Q: What is the target, and where does the binder sit?

A: It is a type IV pilus assembly PilZ protein from Alphaproteobacteria. A 63-residue minibinder lays two helices against its strands and a neighboring helix and loops. All structures and outcomes here are computed predictions, not measurements.

Q: The target sequence is: MDEQRDERRKLPRHRTLKSARIVFGNLSQVFDCIIRNASDEGVLLKVSDTLAIPEEFLLYIDADHIRRPARAVWRTEDQIGVRFTGPAESTLKKGG

The starting design is: QLSDSEAYRRAFYANAKSFKKAKEVERKKRVYRLALRSYEDLGGTDKKMKKALEKFAADIAAQ

How do they meet?

A: On the binder's first helix, Ala7 and Ala11 rest against target Trp74, flanked by polar contacts. Its second helix covers target Leu51, Thr76 and Glu77. This is the initial working design, and all mutations are in the binder.

Q: What does the first trial, R37W, do?

A: Arg37, on the second helix, lies near the like-charged target Arg75. Tryptophan scores far below the working design and yields no reliable pose. Removing that apparent repulsion this way is evidently not enough.

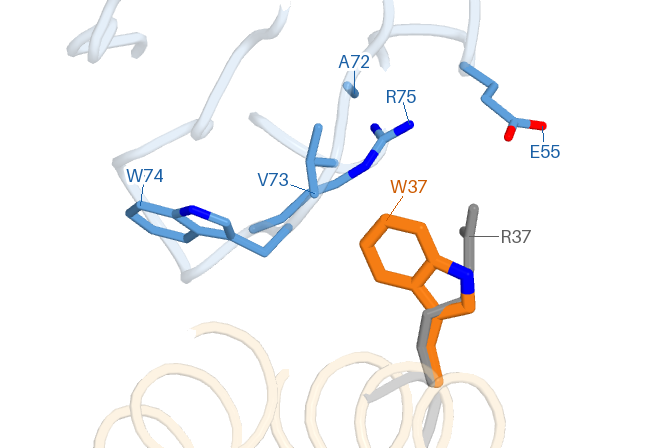
R37W is overlaid on the earlier pose, with the old side chain gray, the new one orange, and target Glu55, Trp74 and Arg75 among the blue residues. Dashes in these pictures mark polar contacts in a single prediction; the text counts only contacts that most of the models share.

Q: And S18H, on the first helix?

A: Ser18 only grazes target Glu77. The predicted effect is negative. The binder's placement becomes uncertain, perhaps because a ring is too bulky here.

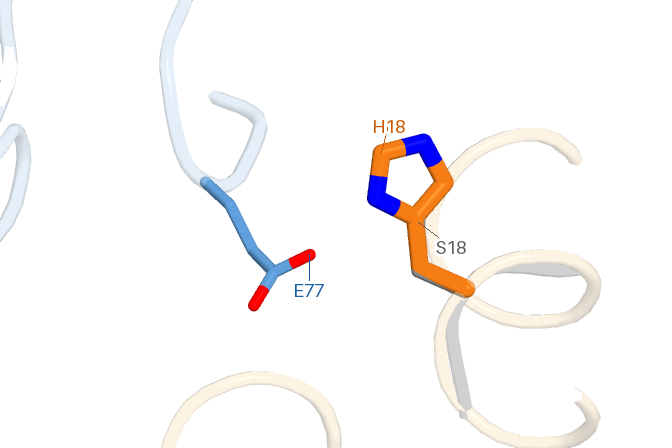
S18H is overlaid on the earlier pose beside target Glu77.

Q: What about lengthening an acid with D4E?

A: Asp4, early in the first helix, forms a salt bridge with target Arg83. The predicted effect is neutral. Glutamate keeps that bridge, adds one to target Arg71 and touches target Val73, but its flexibility may offset those gains.

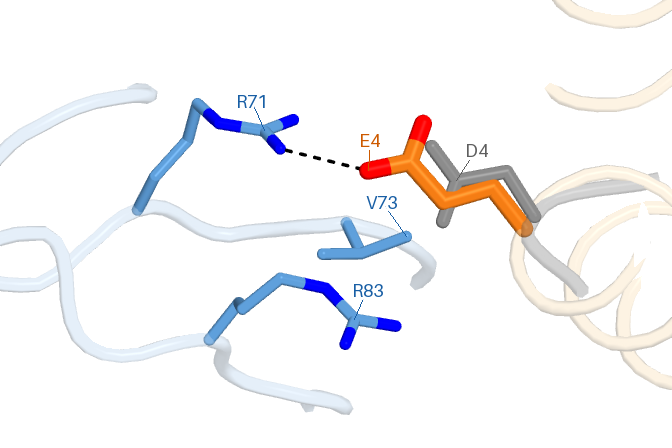
D4E is shown with target Arg71, Val73 and Arg83.

Q: Suppose D4E comes with D41K?

A: Asp4 pairs with target Arg83, while Asp41, on the second helix, has no steady partner. The pair scores level with the working design. Glu4 repeats its new contacts, and binder Lys41 and Arg37 both bridge to target Glu55. The contacts don't explain the lack of gain, and neither mutation is kept.

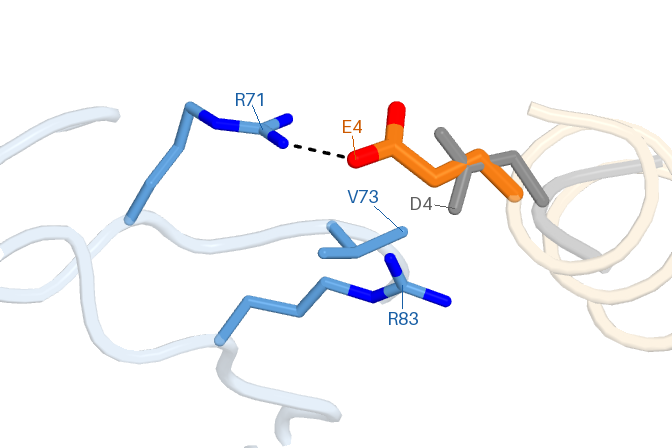
D4E, from the paired mutations, appears with target Arg71, Val73 and Arg83.

Q: How do A14E and R27V fare together?

A: Ala14 brushes target Thr76, and Arg27 lies against target Glu77 in a salt bridge. This variant scores below the working design, with no dependable pose. Losing a positive charge and adding a negative one near that glutamate may both hurt, but the trial cannot separate them.

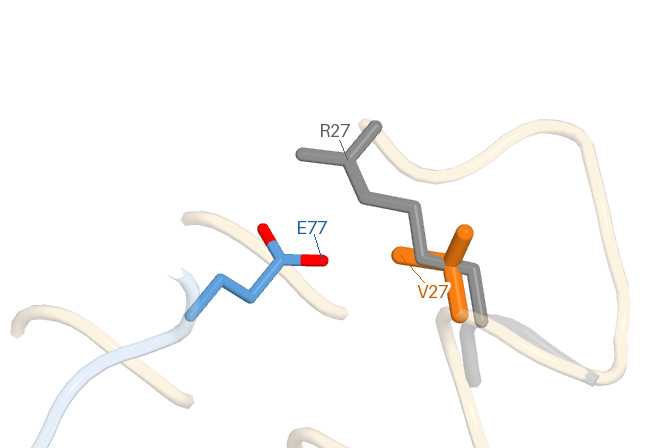
R27V is overlaid on the earlier pose next to target Glu77.

Q: What happens with Y8H?

A: Tyr8, on the first helix, rests against target Val73. The prediction is essentially unchanged, so tyrosine stays. Histidine hydrogen-bonds to that valine's backbone, apparently trading packing for a polar contact of similar worth.

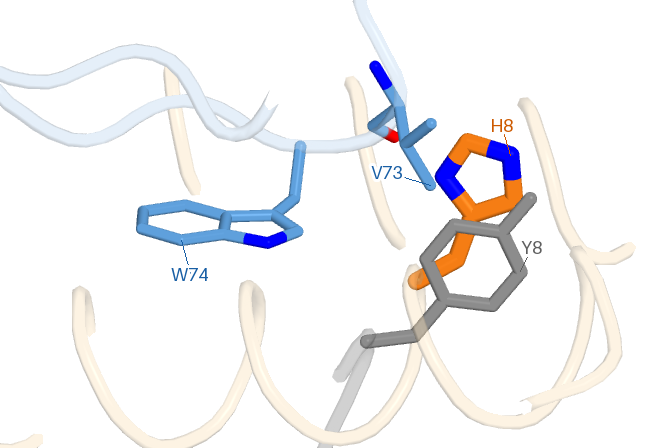
Y8H is shown with target Val73 and Trp74.

Q: And R27K with V31R?

A: Arg27 and Val31 both press against target Glu77 from the second helix, the arginine also pairing with its charge. The predicted effect is strongly negative, and no clear pose emerges. Arginine may crowd the valine's space, or lysine may reach the acid less well.

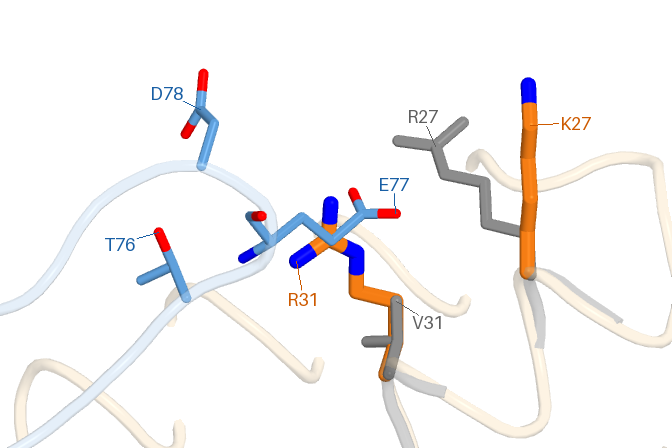
V31R and R27K are overlaid on the earlier pose near target Thr76, Glu77 and Asp78.

Q: What comes of A11S plus R30K?

A: Ala11 touches target Trp74, and Arg30 leans on target Leu51. The result falls below the working design, with the binding mode unresolved. Either mutation might weaken packing, serine by putting a hydroxyl against the ring, lysine by offering less surface.

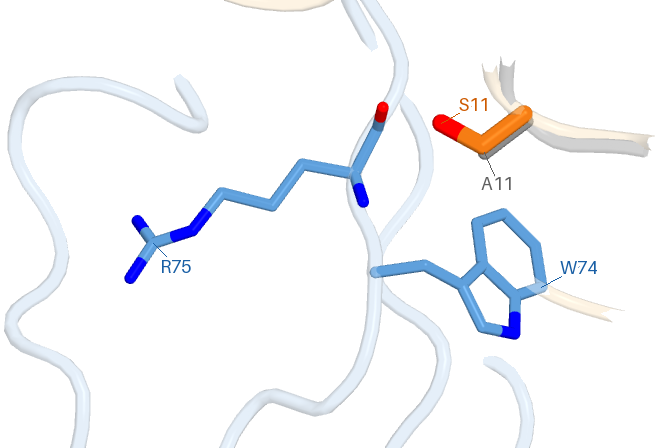
A11S is overlaid on the earlier pose beside target Trp74 and Arg75.

Q: What about Y8R together with R37W?

A: Tyr8 rests on target Val73, and Arg37 sits near the positive target Arg75. This pair scores far above the working design and replaces it. Arg8 both packs against target Val73 and hydrogen-bonds to its backbone, Trp37 lies against target Leu51 and Arg75, and binder Asp4 now touches that valine too.

Since R37W alone does badly, its value depends on position 8. Arg8 may secure the strand so that the tryptophan can settle in, though no trial tests Y8R alone.

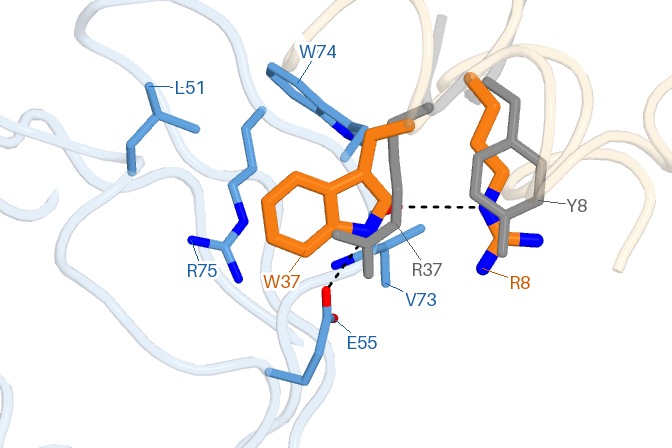
R37W and Y8R appear with target Leu51, Glu55, Val73, Trp74 and Arg75.

Q: From there, what do N15H and L34S do?

A: Asn15 hydrogen-bonds to the backbone of target Arg75, while Leu34 nestles among target Leu51, Arg75, Thr76 and Glu77. The predicted effect is strongly negative, leaving no trustworthy pose. Serine probably leaves a hollow where leucine fits, though histidine may share the blame.

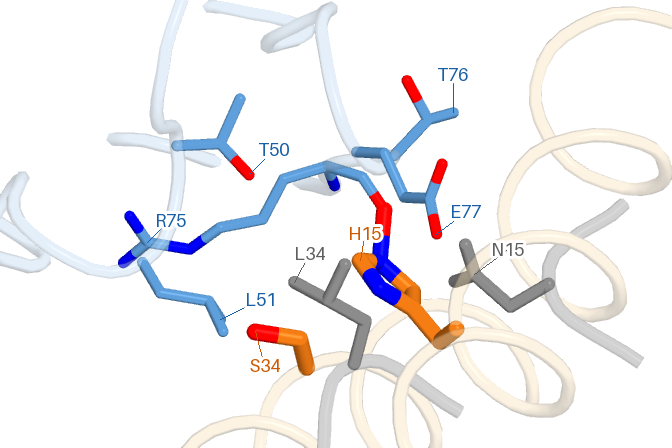
L34S and N15H are shown with target Leu51, Arg75, Thr76 and Glu77.

Q: And N15L by itself?

A: It replaces the first-helix amide that bonds to the backbone of target Arg75. The variant lands far below the working design. The binder adopts a different pose, with Leu15 against target Ile34. Leucine's side chain cannot hydrogen-bond, so the asparagine likely helps set the binder's position.

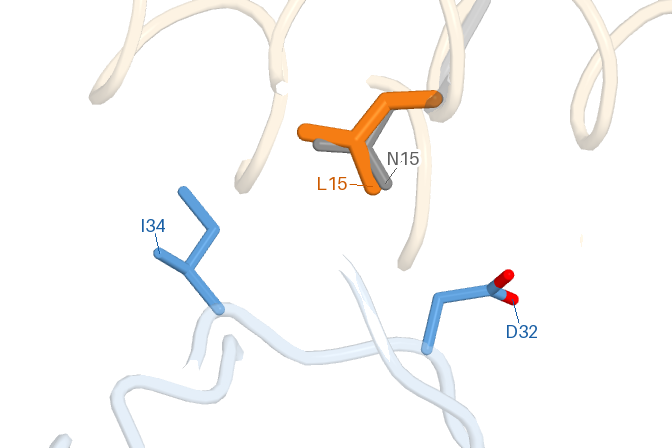
N15L appears near target Asp32 and Ile34, with the old binder overlaid on the new pose.

Q: How does S18H behave in this background?

A: Here Ser18 hydrogen-bonds to target Glu77. The predicted effect is large and negative. His18 finds no lasting partner, while binder Asp4 gains a bridge to target Arg71 and binder Asp41 nears the like-charged target Glu55. Both trials at this position suggest that serine fits where histidine doesn't.

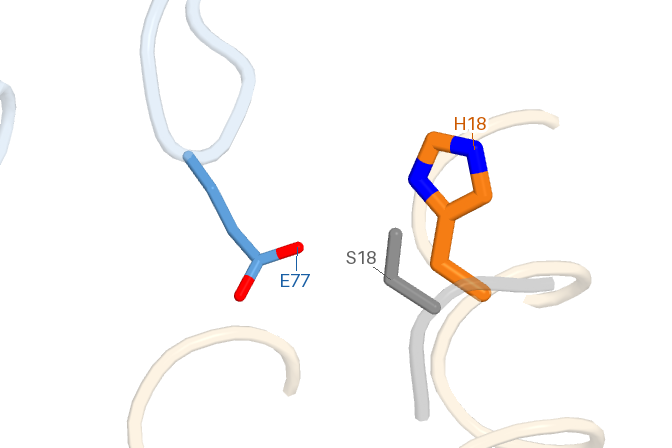
S18H is shown beside target Glu77.

Q: What does D41K do alone?

A: Asp41 makes only glancing contact with target Val73. The predicted effect is positive, and this becomes the working design. Lys41 forms a salt bridge with target Glu55, and binder Trp37 leaves target Leu51 while gaining target Ala72, Val73 and Trp74. The same bridge brings no gain alongside D4E earlier, so the benefit may depend on the tryptophan's repacking.

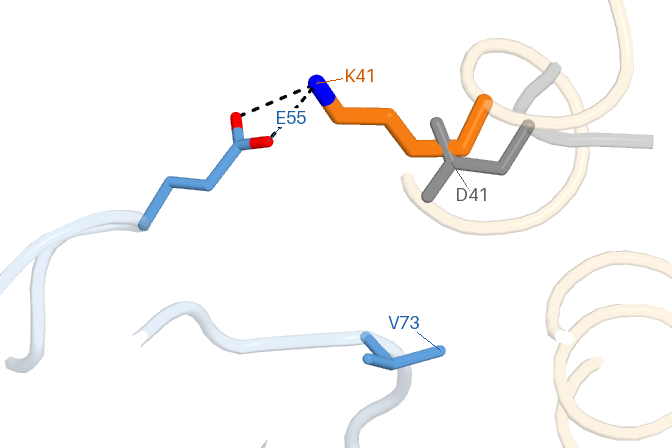
D41K is shown with target Glu55 and Val73.

Q: And D4E on this design?

A: Asp4 touches target Val73 and pairs with target Arg83. The two versions score about the same, so aspartate stays. Glutamate adds packing against that arginine and a bridge to target Arg71, but binder Arg8 also comes near Arg71's positive charge, possibly cancelling the benefit.

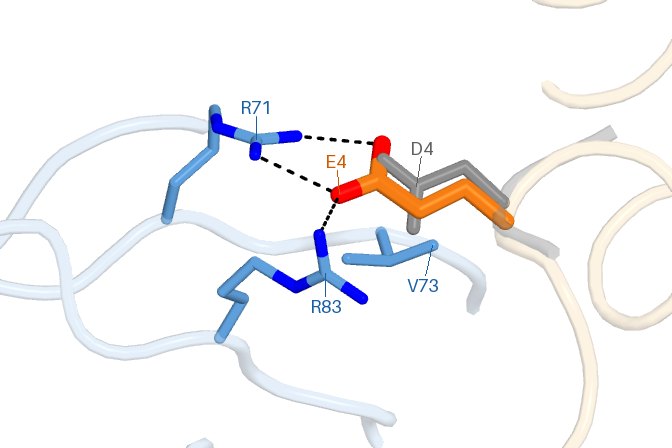
D4E appears among target Arg71, Val73 and Arg83.

Q: What about N15H without another mutation?

A: Asn15 holds the backbone of target Arg75. Histidine scores far below it. The hydrogen bond survives, His15 touches target Thr76, and binder Arg30 bridges to target Glu77. However, binder Ala11 loses target Trp74, and binder Trp37 loses target Glu55. The larger ring plausibly disturbs the surrounding fit.

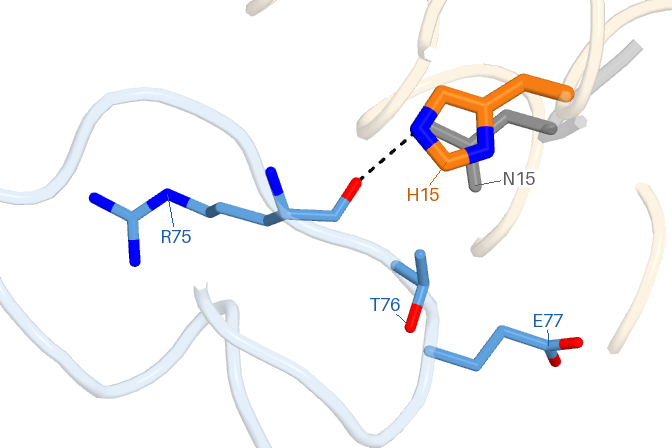
N15H is shown with target Arg75, Thr76 and Glu77.

Q: How does W37Y compare?

A: Trp37 spreads over target Glu55 and the strand from Ala72 to Arg75. The predicted effect is neutral, and tryptophan is retained. Tyrosine packs against target Glu55, Trp74 and Arg75 and hydrogen-bonds to the glutamate, which may make up for its smaller ring.

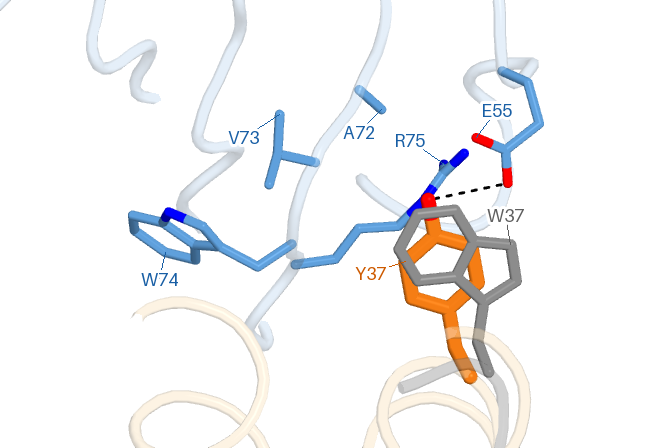
W37Y appears with target Glu55 and Ala72 through Arg75.

Q: What if R8Y and W37R restore the original residues?

A: Arg8 grips target Val73 by packing and a backbone hydrogen bond, and Trp37 covers that strand and target Glu55. The reversal scores far below the working design. Tyr8 keeps only the packing. Arg37 bridges to target Glu55 but lies against the like-charged target Arg75. New links from binder Leu2's backbone to target Arg83 and from binder Asp4 to target Arg71 apparently cannot replace what Arg8 and Trp37 provide together.

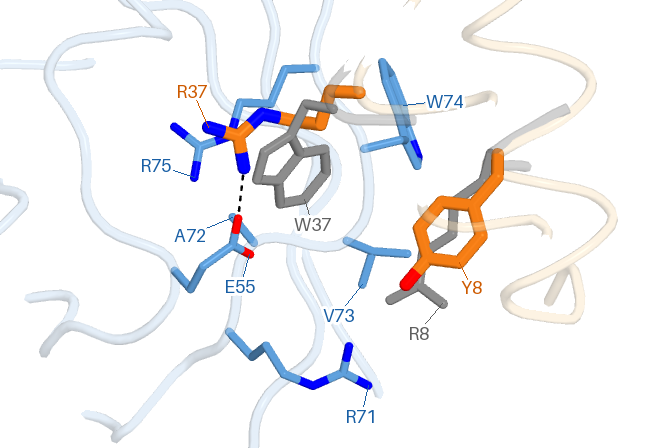
W37R and R8Y are shown with target Glu55 and Arg71 through Arg75.

Q: Which design is best overall?

A: The one carrying Y8R, R37W and D41K, which scores far above the start and has a confidently predicted interface. Its sequence is: QLSDSEARRRAFYANAKSFKKAKEVERKKRVYRLALWSYEKLGGTDKKMKKALEKFAADIAAQ

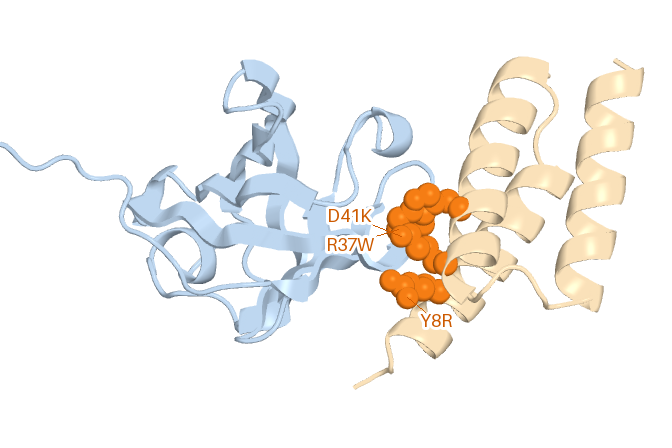
The whole complex shows the target in pale blue and the binder in pale orange, with the Y8R, R37W and D41K side chains as orange spheres.

Q: So what does this target want from a binder?

A: The predictions favor a close fit along the target strand from Ala72 to Arg75. On the binder's first helix, that means Arg8 and Asn15 bonding to the strand's backbone, small alanines at 7 and 11 against target Trp74, and either acid at 4 facing target Arg83.

On the second helix, they favor tryptophan or tyrosine at 37, in the company of Arg8, and lysine at 41 opposite target Glu55. Binder Leu34, Arg30 and Arg33 cover target Leu51, while binder Arg27 and Val31 meet target Glu77, though none of these is tested singly.

They disfavor leucine or histidine at 15, histidine at 18, and tryptophan at 37 with tyrosine still at 8. Extra salt bridges alone often leave predicted binding unchanged, so each is best judged together with the packing around it.